# Design review: a nanobody against tRNA-specific adenosine deaminase

The target is tRNA-specific adenosine deaminase from Pseudomonadota.

Target sequence: MTAFSDFDREMMSLALEKAAMAAAQGEVPVGAVVVMDGKVVATAGNGQIGDCDPTAHAEILALRDAARAIRNYRLAGATLYATLEPCTMCCGALVHARIGRLVYGALEPKAGAVVSTGAALDNPALNHRVTHAGGLLADESAMQLSRFFRGRRRGLTTRRAPGD

Starting nanobody, numbered sequentially rather than by an antibody scheme: EVQLVESGGGLVQPGGSLRLSCAASGFTEGIILMSWVRQAPGKGLEWVATIIKSDGYTDYVDSVKGRFTISRDNAKKSLYLQMNSLRAEDTAVYYCAAYAEGPRRRNRAGFYRGQGTLVTVSS

A model of the two together, with the target as the first chain:
Amino acid sequence: MTAFSDFDREMMSLALEKAAMAAAQGEVPVGAVVVMDGKVVATAGNGQIGDCDPTAHAEILALRDAARAIRNYRLAGATLYATLEPCTMCCGALVHARIGRLVYGALEPKAGAVVSTGAALDNPALNHRVTHAGGLLADESAMQLSRFFRGRRRGLTTRRAPGD
Amino acid sequence: EVQLVESGGGLVQPGGSLRLSCAASGFTEGIILMSWVRQAPGKGLEWVATIIKSDGYTDYVDSVKGRFTISRDNAKKSLYLQMNSLRAEDTAVYYCAAYAEGPRRRNRAGFYRGQGTLVTVSS
């Protein structure tokens, strides 16, 4: 079992708050935080619907904002926290950004590319290695997603009073 | 036993100021991050502001930037929200919220919210 520090838990909690904010705006509740030198450099939640952008995952938005904040597209030594296991696209972005460490929450069985559908960060052909560990506050991440999709199902199929 | 108790709400005219306080107790592992959220009559919860413990990072919903200031006093385990230039749309019940993790909840952050304090901005 990988040990997570109190700081790691604080950062994942911040990512979970960004996920909740995304849900309040109708986005799938995924959040991300980028940390460099022990400090938060960027945070984001999913923005695909609001931005009309299929690539606007929390990880991508956080990487873009972090790169702009430091004026460098390479984020060497940075840690990225994501509430949900990154997909193939986001794993590729982590490598391009030279992220040193990925910490994620819940597994994503259908699209997660770190351990669930493949091992995108562990491909020996890559010229950069991202260390990774998952499971941090995973039950909280999973609960956020469950509540979100349950609410959308009720909104799409019925207009019933609370109690569903 | 974990408690968050808000105070400082009341009736104020537009353009006025209020300072909300939140006293936290019963957190054995300490508080990871603290936030203010609010609920206007007939609306859902809206996140207002967050402050984290480790580096003093703060963030605000756009509608309150420049008018509200979140702060915390770690020694007193207290959270504050200074609200200036209040508007009618700021009328809401304001809740203090905290994420804290106990030793037994390794995969969950304990999310705690107080009972709220009412702020009414009206002429």

All structures and binding effects described here are computed predictions, not measurements.

## 1. Arg108→Ser

Binder Arg108, in CDR3, rests against target Asp139 and Met143. The predicted effect of Arg108→Ser on binding, judged against the starting design, is roughly neutral. Serine makes no lasting contact, and neighboring Asn107 loses its hold on target Asp139 and Glu140. The contacts do not explain why these losses cost so little. The starting sequence remains the working design.

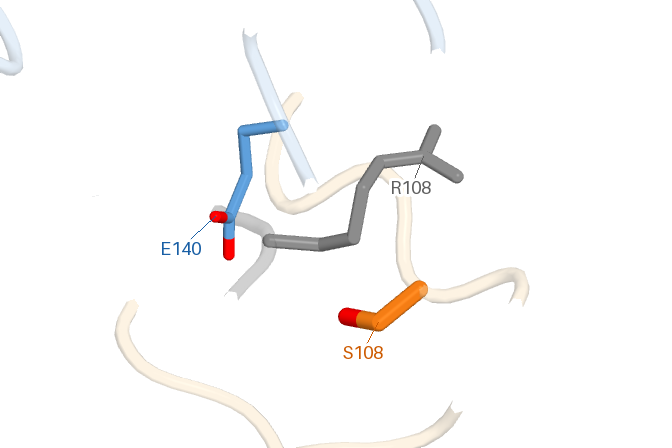
Arg108→Ser near target Glu140, with the old binder overlaid on the new pose, the old side chain gray, the new one orange and the target blue. Here and below, any dashes link polar atoms that lie close in one sampled model; the discussion ignores those that don't recur across predictions.

## 2. Ile32→Asp

Ile32, in the binder's CDR1, lies against Glu10 on a target helix. If Ile32→Asp is introduced, binding is predicted to weaken. No reliable bound arrangement emerges. A likely reason is that aspartate replaces a nonpolar contact with a negative charge beside an acidic residue. Ile32 stays.

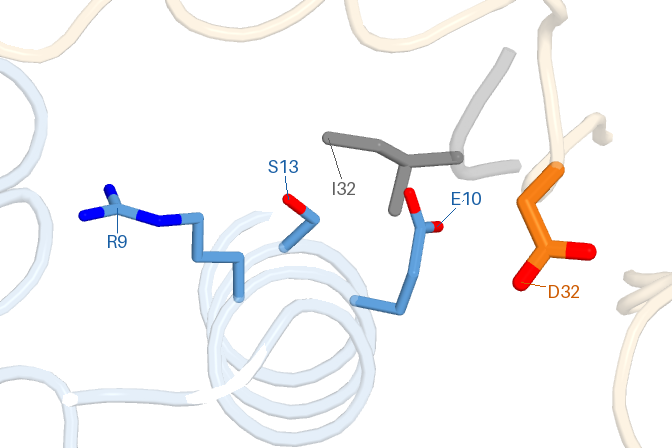
Ile32→Asp with target Arg9, Glu10 and Ser13.

## 3. Arg105→Asn

Binder Arg105, in CDR3, has no persistent contact with the target. If Arg105→Asn were made, binding would be expected to improve. Asn105 forms a hydrogen bond to target Asp139, while binder Leu33 loses contact with target Leu14. The short amide may be easier to hold against the carboxylate than a long, flexible arginine. Asn105 enters the working design.

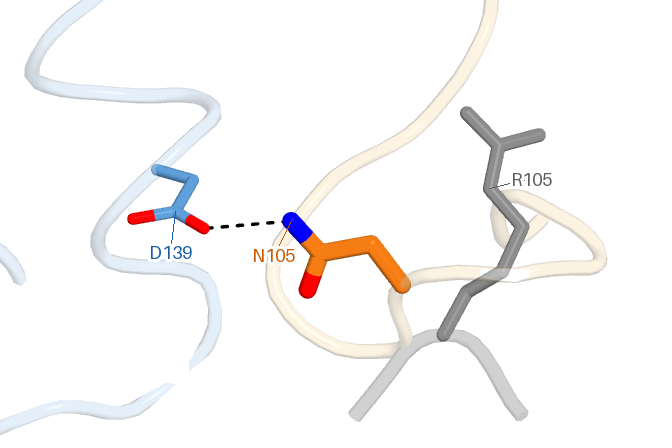
Arg105→Asn with target Asp139.

## 4. Asn107→Ile

Binder Asn107, in CDR3, touches target Leu137 and Asp139, and its backbone hydrogen-bonds to the backbone of Asp139 and Glu140. For the binder carrying Asn107→Ile, the modelled association is disfavored relative to the working design. The variant cannot be placed with confidence. Isoleucine may fail to support the loop shape that asparagine allows, so Asn107 is retained.

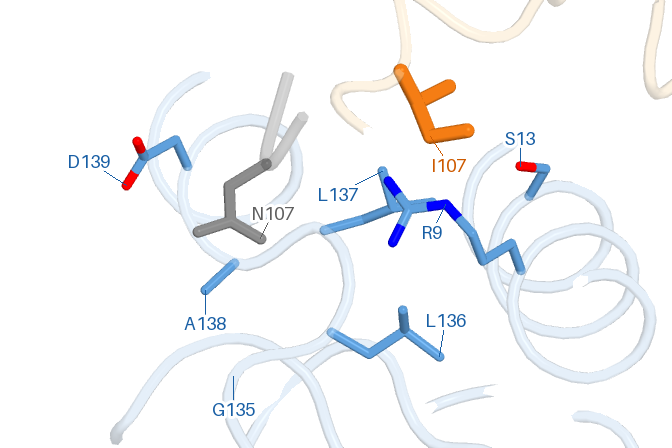
Asn107→Ile overlaid on the earlier pose, with target Arg9, Ser13 and Gly135 through Asp139.

## 5. Gly102→Ser

Gly102, in the binder's CDR3, has no stable target partner. With Gly102→Ser, the binder is predicted to outperform the working design. Serine finds no partner either. Elsewhere, binder Leu33 regains target Leu14, and binder Ala109 loses target Glu140. These shifts do not clearly explain the gain, though replacing glycine may usefully restrict the loop's motion. Ser102 is carried forward.

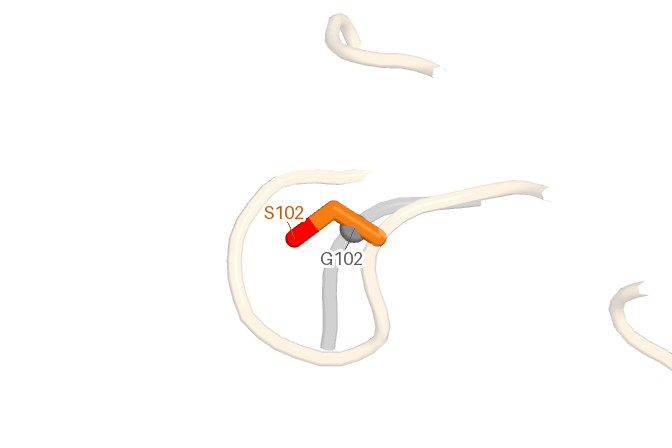
Gly102→Ser, with no target residue near enough to be drawn.

## 6. Leu33→Tyr

Binder Leu33, in CDR1, sits against Ser13 and Leu14 on the target helix. One would expect the Leu33→Tyr variant to bind far more weakly than the working design. There is no dependable complex to inspect, but the space against the helix probably suits a compact nonpolar side chain better than a longer, polar-tipped one. Leu33 stays.

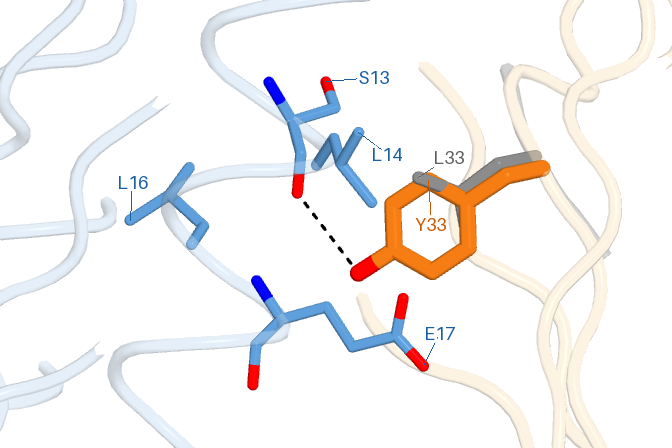
Leu33→Tyr with target Ser13, Leu14, Leu16 and Glu17.

## 7. Ile32→Tyr, Ser54→Pro and Arg108→Lys

This variant combines Ile32→Tyr, Ser54→Pro and Arg108→Lys. Binder Ile32 touches target Glu10 and Ser13. Ser54, in CDR2, touches target Phe7 and hydrogen-bonds to Glu10 through both backbone and side chain. Binder Arg108 contacts target Asp139 and Met143 and forms a salt bridge with Glu140, but lies near the like charge of Arg147. The computed effect on binding, judged against the working design, is an improvement.

Tyr32 spans target Arg9, Glu10 and Ser13, Pro54 has no lasting contact, and Lys108 keeps only Asp139. Binder Lys53 trades its backbone hydrogen bond to target Glu10 for a salt bridge. Binder Tyr99 gains contact with target Glu17, binder Asn107 adds a backbone bond to target Ala138, and binder Glu101 loses its salt bridge to target Arg9. Broader helix coverage and less repulsion near Arg147 may both help, but no substitution can be credited alone. All three are carried forward.

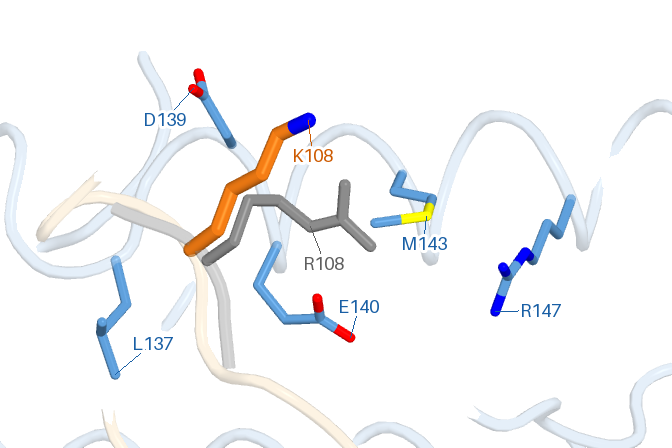
Arg108→Lys with target Leu137, Asp139, Glu140, Met143 and Arg147.

## 8. Asp59→Gln

Binder Asp59, in CDR2, forms a salt bridge with target Lys18. If Asp59→Gln is introduced, predicted binding weakens sharply. The variant settles into no convincing position. Glutamine can hydrogen-bond but is neutral, which suggests that the charge pairing matters, although its extra length may also interfere. Asp59 is kept.

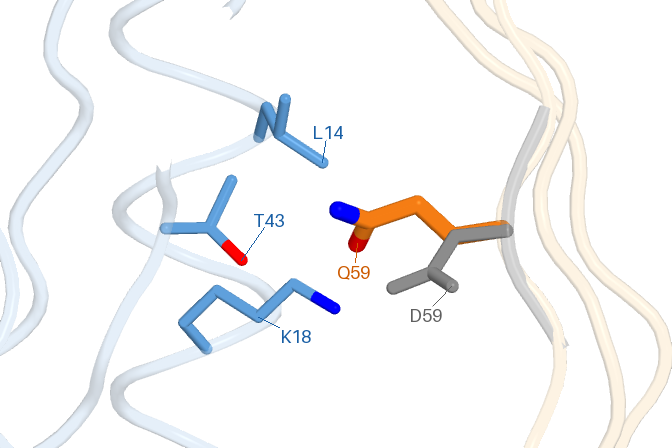
Asp59→Gln overlaid on the earlier pose, with target Leu14, Lys18 and Thr43.

## 9. Tyr32→Leu, Lys53→Ile and Lys108→Thr

Binder Tyr32 covers target Arg9, Glu10 and Ser13, while binder Lys53 pairs with Glu10 and binder Lys108 touches target Asp139. If Tyr32→Leu, Lys53→Ile and Lys108→Thr were made together, binding would be expected to suffer severely. No trustworthy complex results. Losing the salt bridge and the broad aromatic contact is a plausible cause, but the effects cannot be separated. None of the substitutions is kept.

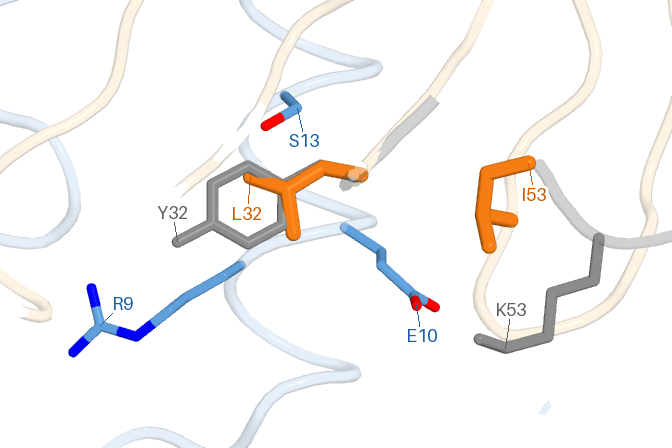
Tyr32→Leu and Lys53→Ile overlaid on the earlier pose, with target Arg9, Glu10 and Ser13.

## 10. Asn107→Met

Binder Asn107 now pairs its backbone with that of target Ala138, Asp139 and Glu140, and also rests on Asp139. For the binder carrying Asn107→Met, predicted association is strongly disfavored relative to the working design. Its placement is uncertain. Methionine is unbranched, so isoleucine's branching cannot explain both results, and loss of the short amide seems the likelier common cause. Asn107 stays.

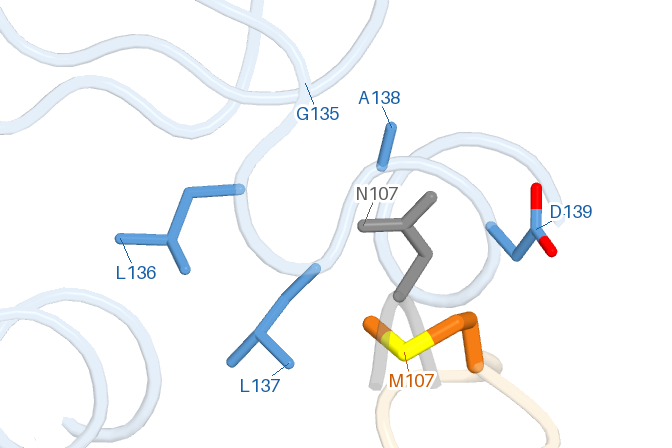
Asn107→Met overlaid on the earlier pose, with target Gly135 through Asp139.

## 11. Arg106→Tyr

Binder Arg106, in CDR3, lies against target Arg9 despite their like charges, and hydrogen-bonds to it through its own backbone. With Arg106→Tyr, the binder is predicted to underperform the working design by a wide margin. It adopts a different pose, with Tyr106 against target Ile49, Phe148, Phe149 and Arg152. These contacts probably reflect a poorer alternative to the original arrangement. Arg106 is retained.

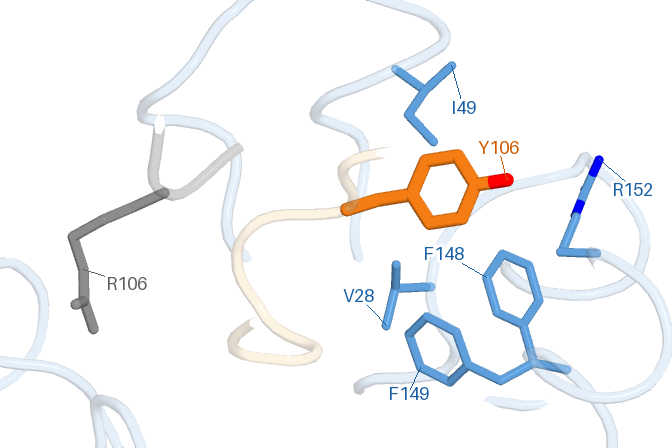
Arg106→Tyr with the old binder overlaid on the new pose, showing target Val28, Ile49, Phe148, Phe149 and Arg152.

## 12. Asn107→Ser

Binder Asn107 still runs along the target backbone from Ala138 to Glu140. One would expect the Asn107→Ser variant to bind much more weakly than the working design. No well-defined complex appears. Being small and polar is evidently not enough, and asparagine's particular geometry may be what shapes this part of CDR3. The working design is unchanged.

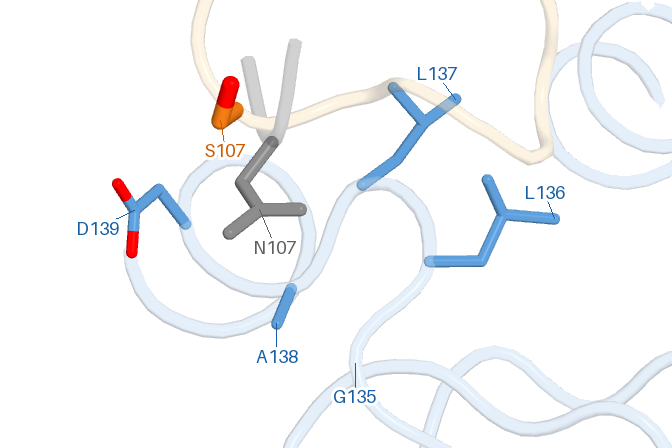
Asn107→Ser overlaid on the earlier pose, with target Gly135 through Asp139.

## 13. Tyr99→His

Binder Tyr99, in CDR3, lies across target Ser13, Leu16 and Glu17. The predicted effect of Tyr99→His on binding, judged against the working design, is a large reduction. New contacts cannot be assigned reliably. Histidine's smaller, more polar ring probably covers this stretch of helix less well. Tyr99 stays.

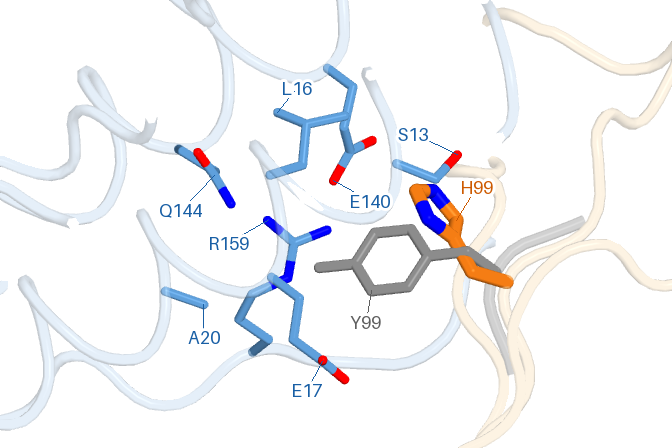
Tyr99→His overlaid on the earlier pose, with target residues including Ser13, Leu16, Glu17 and Ala20.

## 14. Leu33→Lys

Binder Leu33 remains in contact with target Ser13 and Leu14. If Leu33→Lys is introduced, modelled binding weakens greatly. The variant finds no credible fit, even with target Glu17 nearby as a possible charge partner. Like tyrosine, lysine brings extra length and a polar end to a site that appears to prefer compact, nonpolar packing. Leu33 is kept.

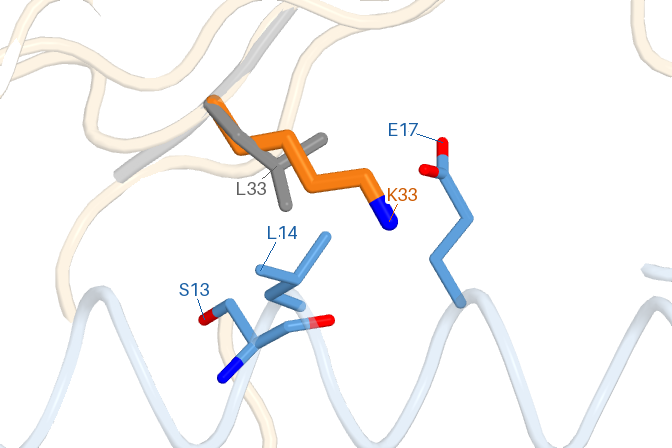
Leu33→Lys overlaid on the earlier pose, with target Ser13, Leu14 and Glu17.

## 15. Thr50→Ile

Binder Thr50, in CDR2, both touches and hydrogen-bonds to target Glu17. If Thr50→Ile were made, binding would be expected to be badly compromised. The bound arrangement becomes uncertain. Isoleucine keeps threonine's branching but adds bulk and lacks the hydroxyl, which may leave the carboxylate covered and short of a partner. Thr50 stays.

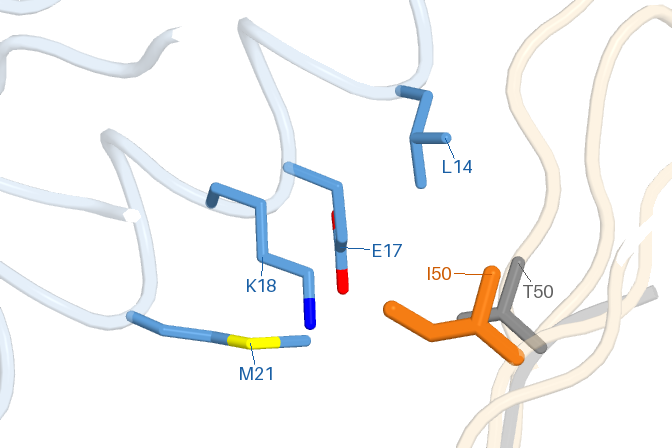
Thr50→Ile with target Leu14, Glu17, Lys18 and Met21.

## 16. Tyr99→Asn

The ring of binder Tyr99 still covers target Ser13, Leu16 and Glu17. For the binder carrying Tyr99→Asn, computed association is heavily disfavored relative to the working design. No reliable placement is found. Together with the histidine variant, this suggests that hydrogen-bonding ability cannot replace tyrosine's broad surface. Tyr99 is retained.

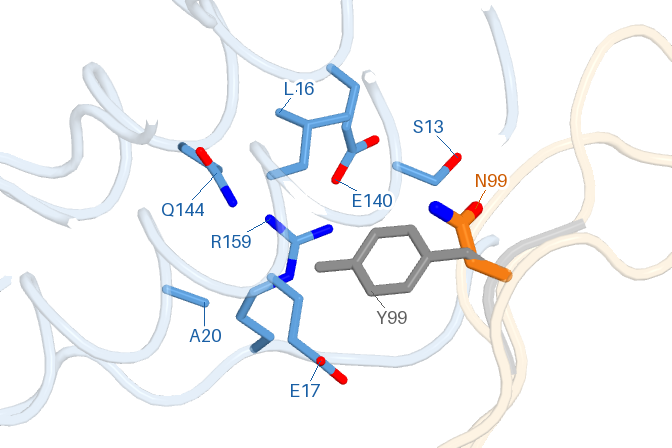
Tyr99→Asn overlaid on the earlier pose, with target residues including Ser13, Leu16, Glu17 and Ala20.

## 17. Ala109→Leu

Binder Ala109, in CDR3, touches only Leu137, in a target loop. With Ala109→Leu, the binder is predicted to outperform the working design. Leu109 contacts target Ser13, Leu16, Leu137 and Glu140, and its backbone hydrogen-bonds to Glu140, while binder Asn107 gives up its bond to target Ala138. Leucine probably fills space between the target's two leucines that alanine leaves open. Leu109 is carried forward.

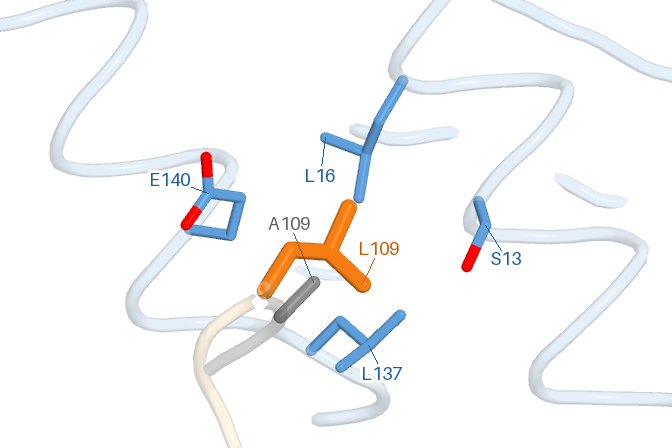
Ala109→Leu with target Ser13, Leu16, Leu137 and Glu140.

## The resulting design

The best design of the series is variant 17, which is predicted to bind far better than the start and has a confidently modelled interface. It carries Ile32→Tyr, Ser54→Pro, Gly102→Ser, Arg105→Asn, Arg108→Lys and Ala109→Leu.

Final sequence: EVQLVESGGGLVQPGGSLRLSCAASGFTEGIYLMSWVRQAPGKGLEWVATIIKPDGYTDYVDSVKGRFTISRDNAKKSLYLQMNSLRAEDTAVYYCAAYAESPRNRNKLGFYRGQGTLVTVSS

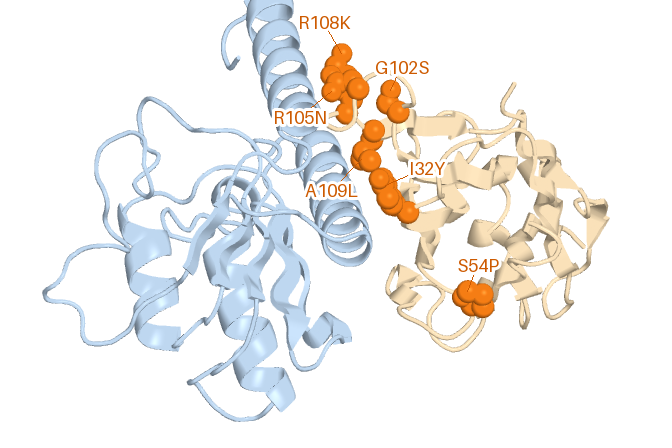
The final complex, with the target pale blue, the binder pale orange and the side chains that differ from the start as orange spheres.

## What this target wants from a binder

The predictions favor a binder that grips both the target helix from Arg9 to Met21 and the segment from Leu137 to Glu140. Along the helix, they favor a compact nonpolar leucine at binder position 33, a broad aromatic ring at 99, a small hydroxyl-bearing residue at 50 for target Glu17, and an acid at 59 for target Lys18. Binder Tyr32 and Lys53 appear to suit the area around target Glu10, though that evidence comes from combined substitutions. Binder Ser35, Trp47, Ile52 and Tyr57 also contact the helix but are untested.

In CDR3, the predictions favor asparagine at 107 for backbone pairing, a short amide at 105 for target Asp139, and leucine at 109 to bridge the two target regions. Serine is preferred to glycine at 102 despite making no lasting contact, and position 108 appears comparatively tolerant.

They disfavor an acid at binder position 32, long or polar-tipped side chains at 33, smaller polar residues at 99, and loss of the hydroxyl at 50 or the charge at 59. Every tested replacement of Asn107 lowers predicted binding, as does tyrosine at 106, even though it removes a like-charge pairing with target Arg9.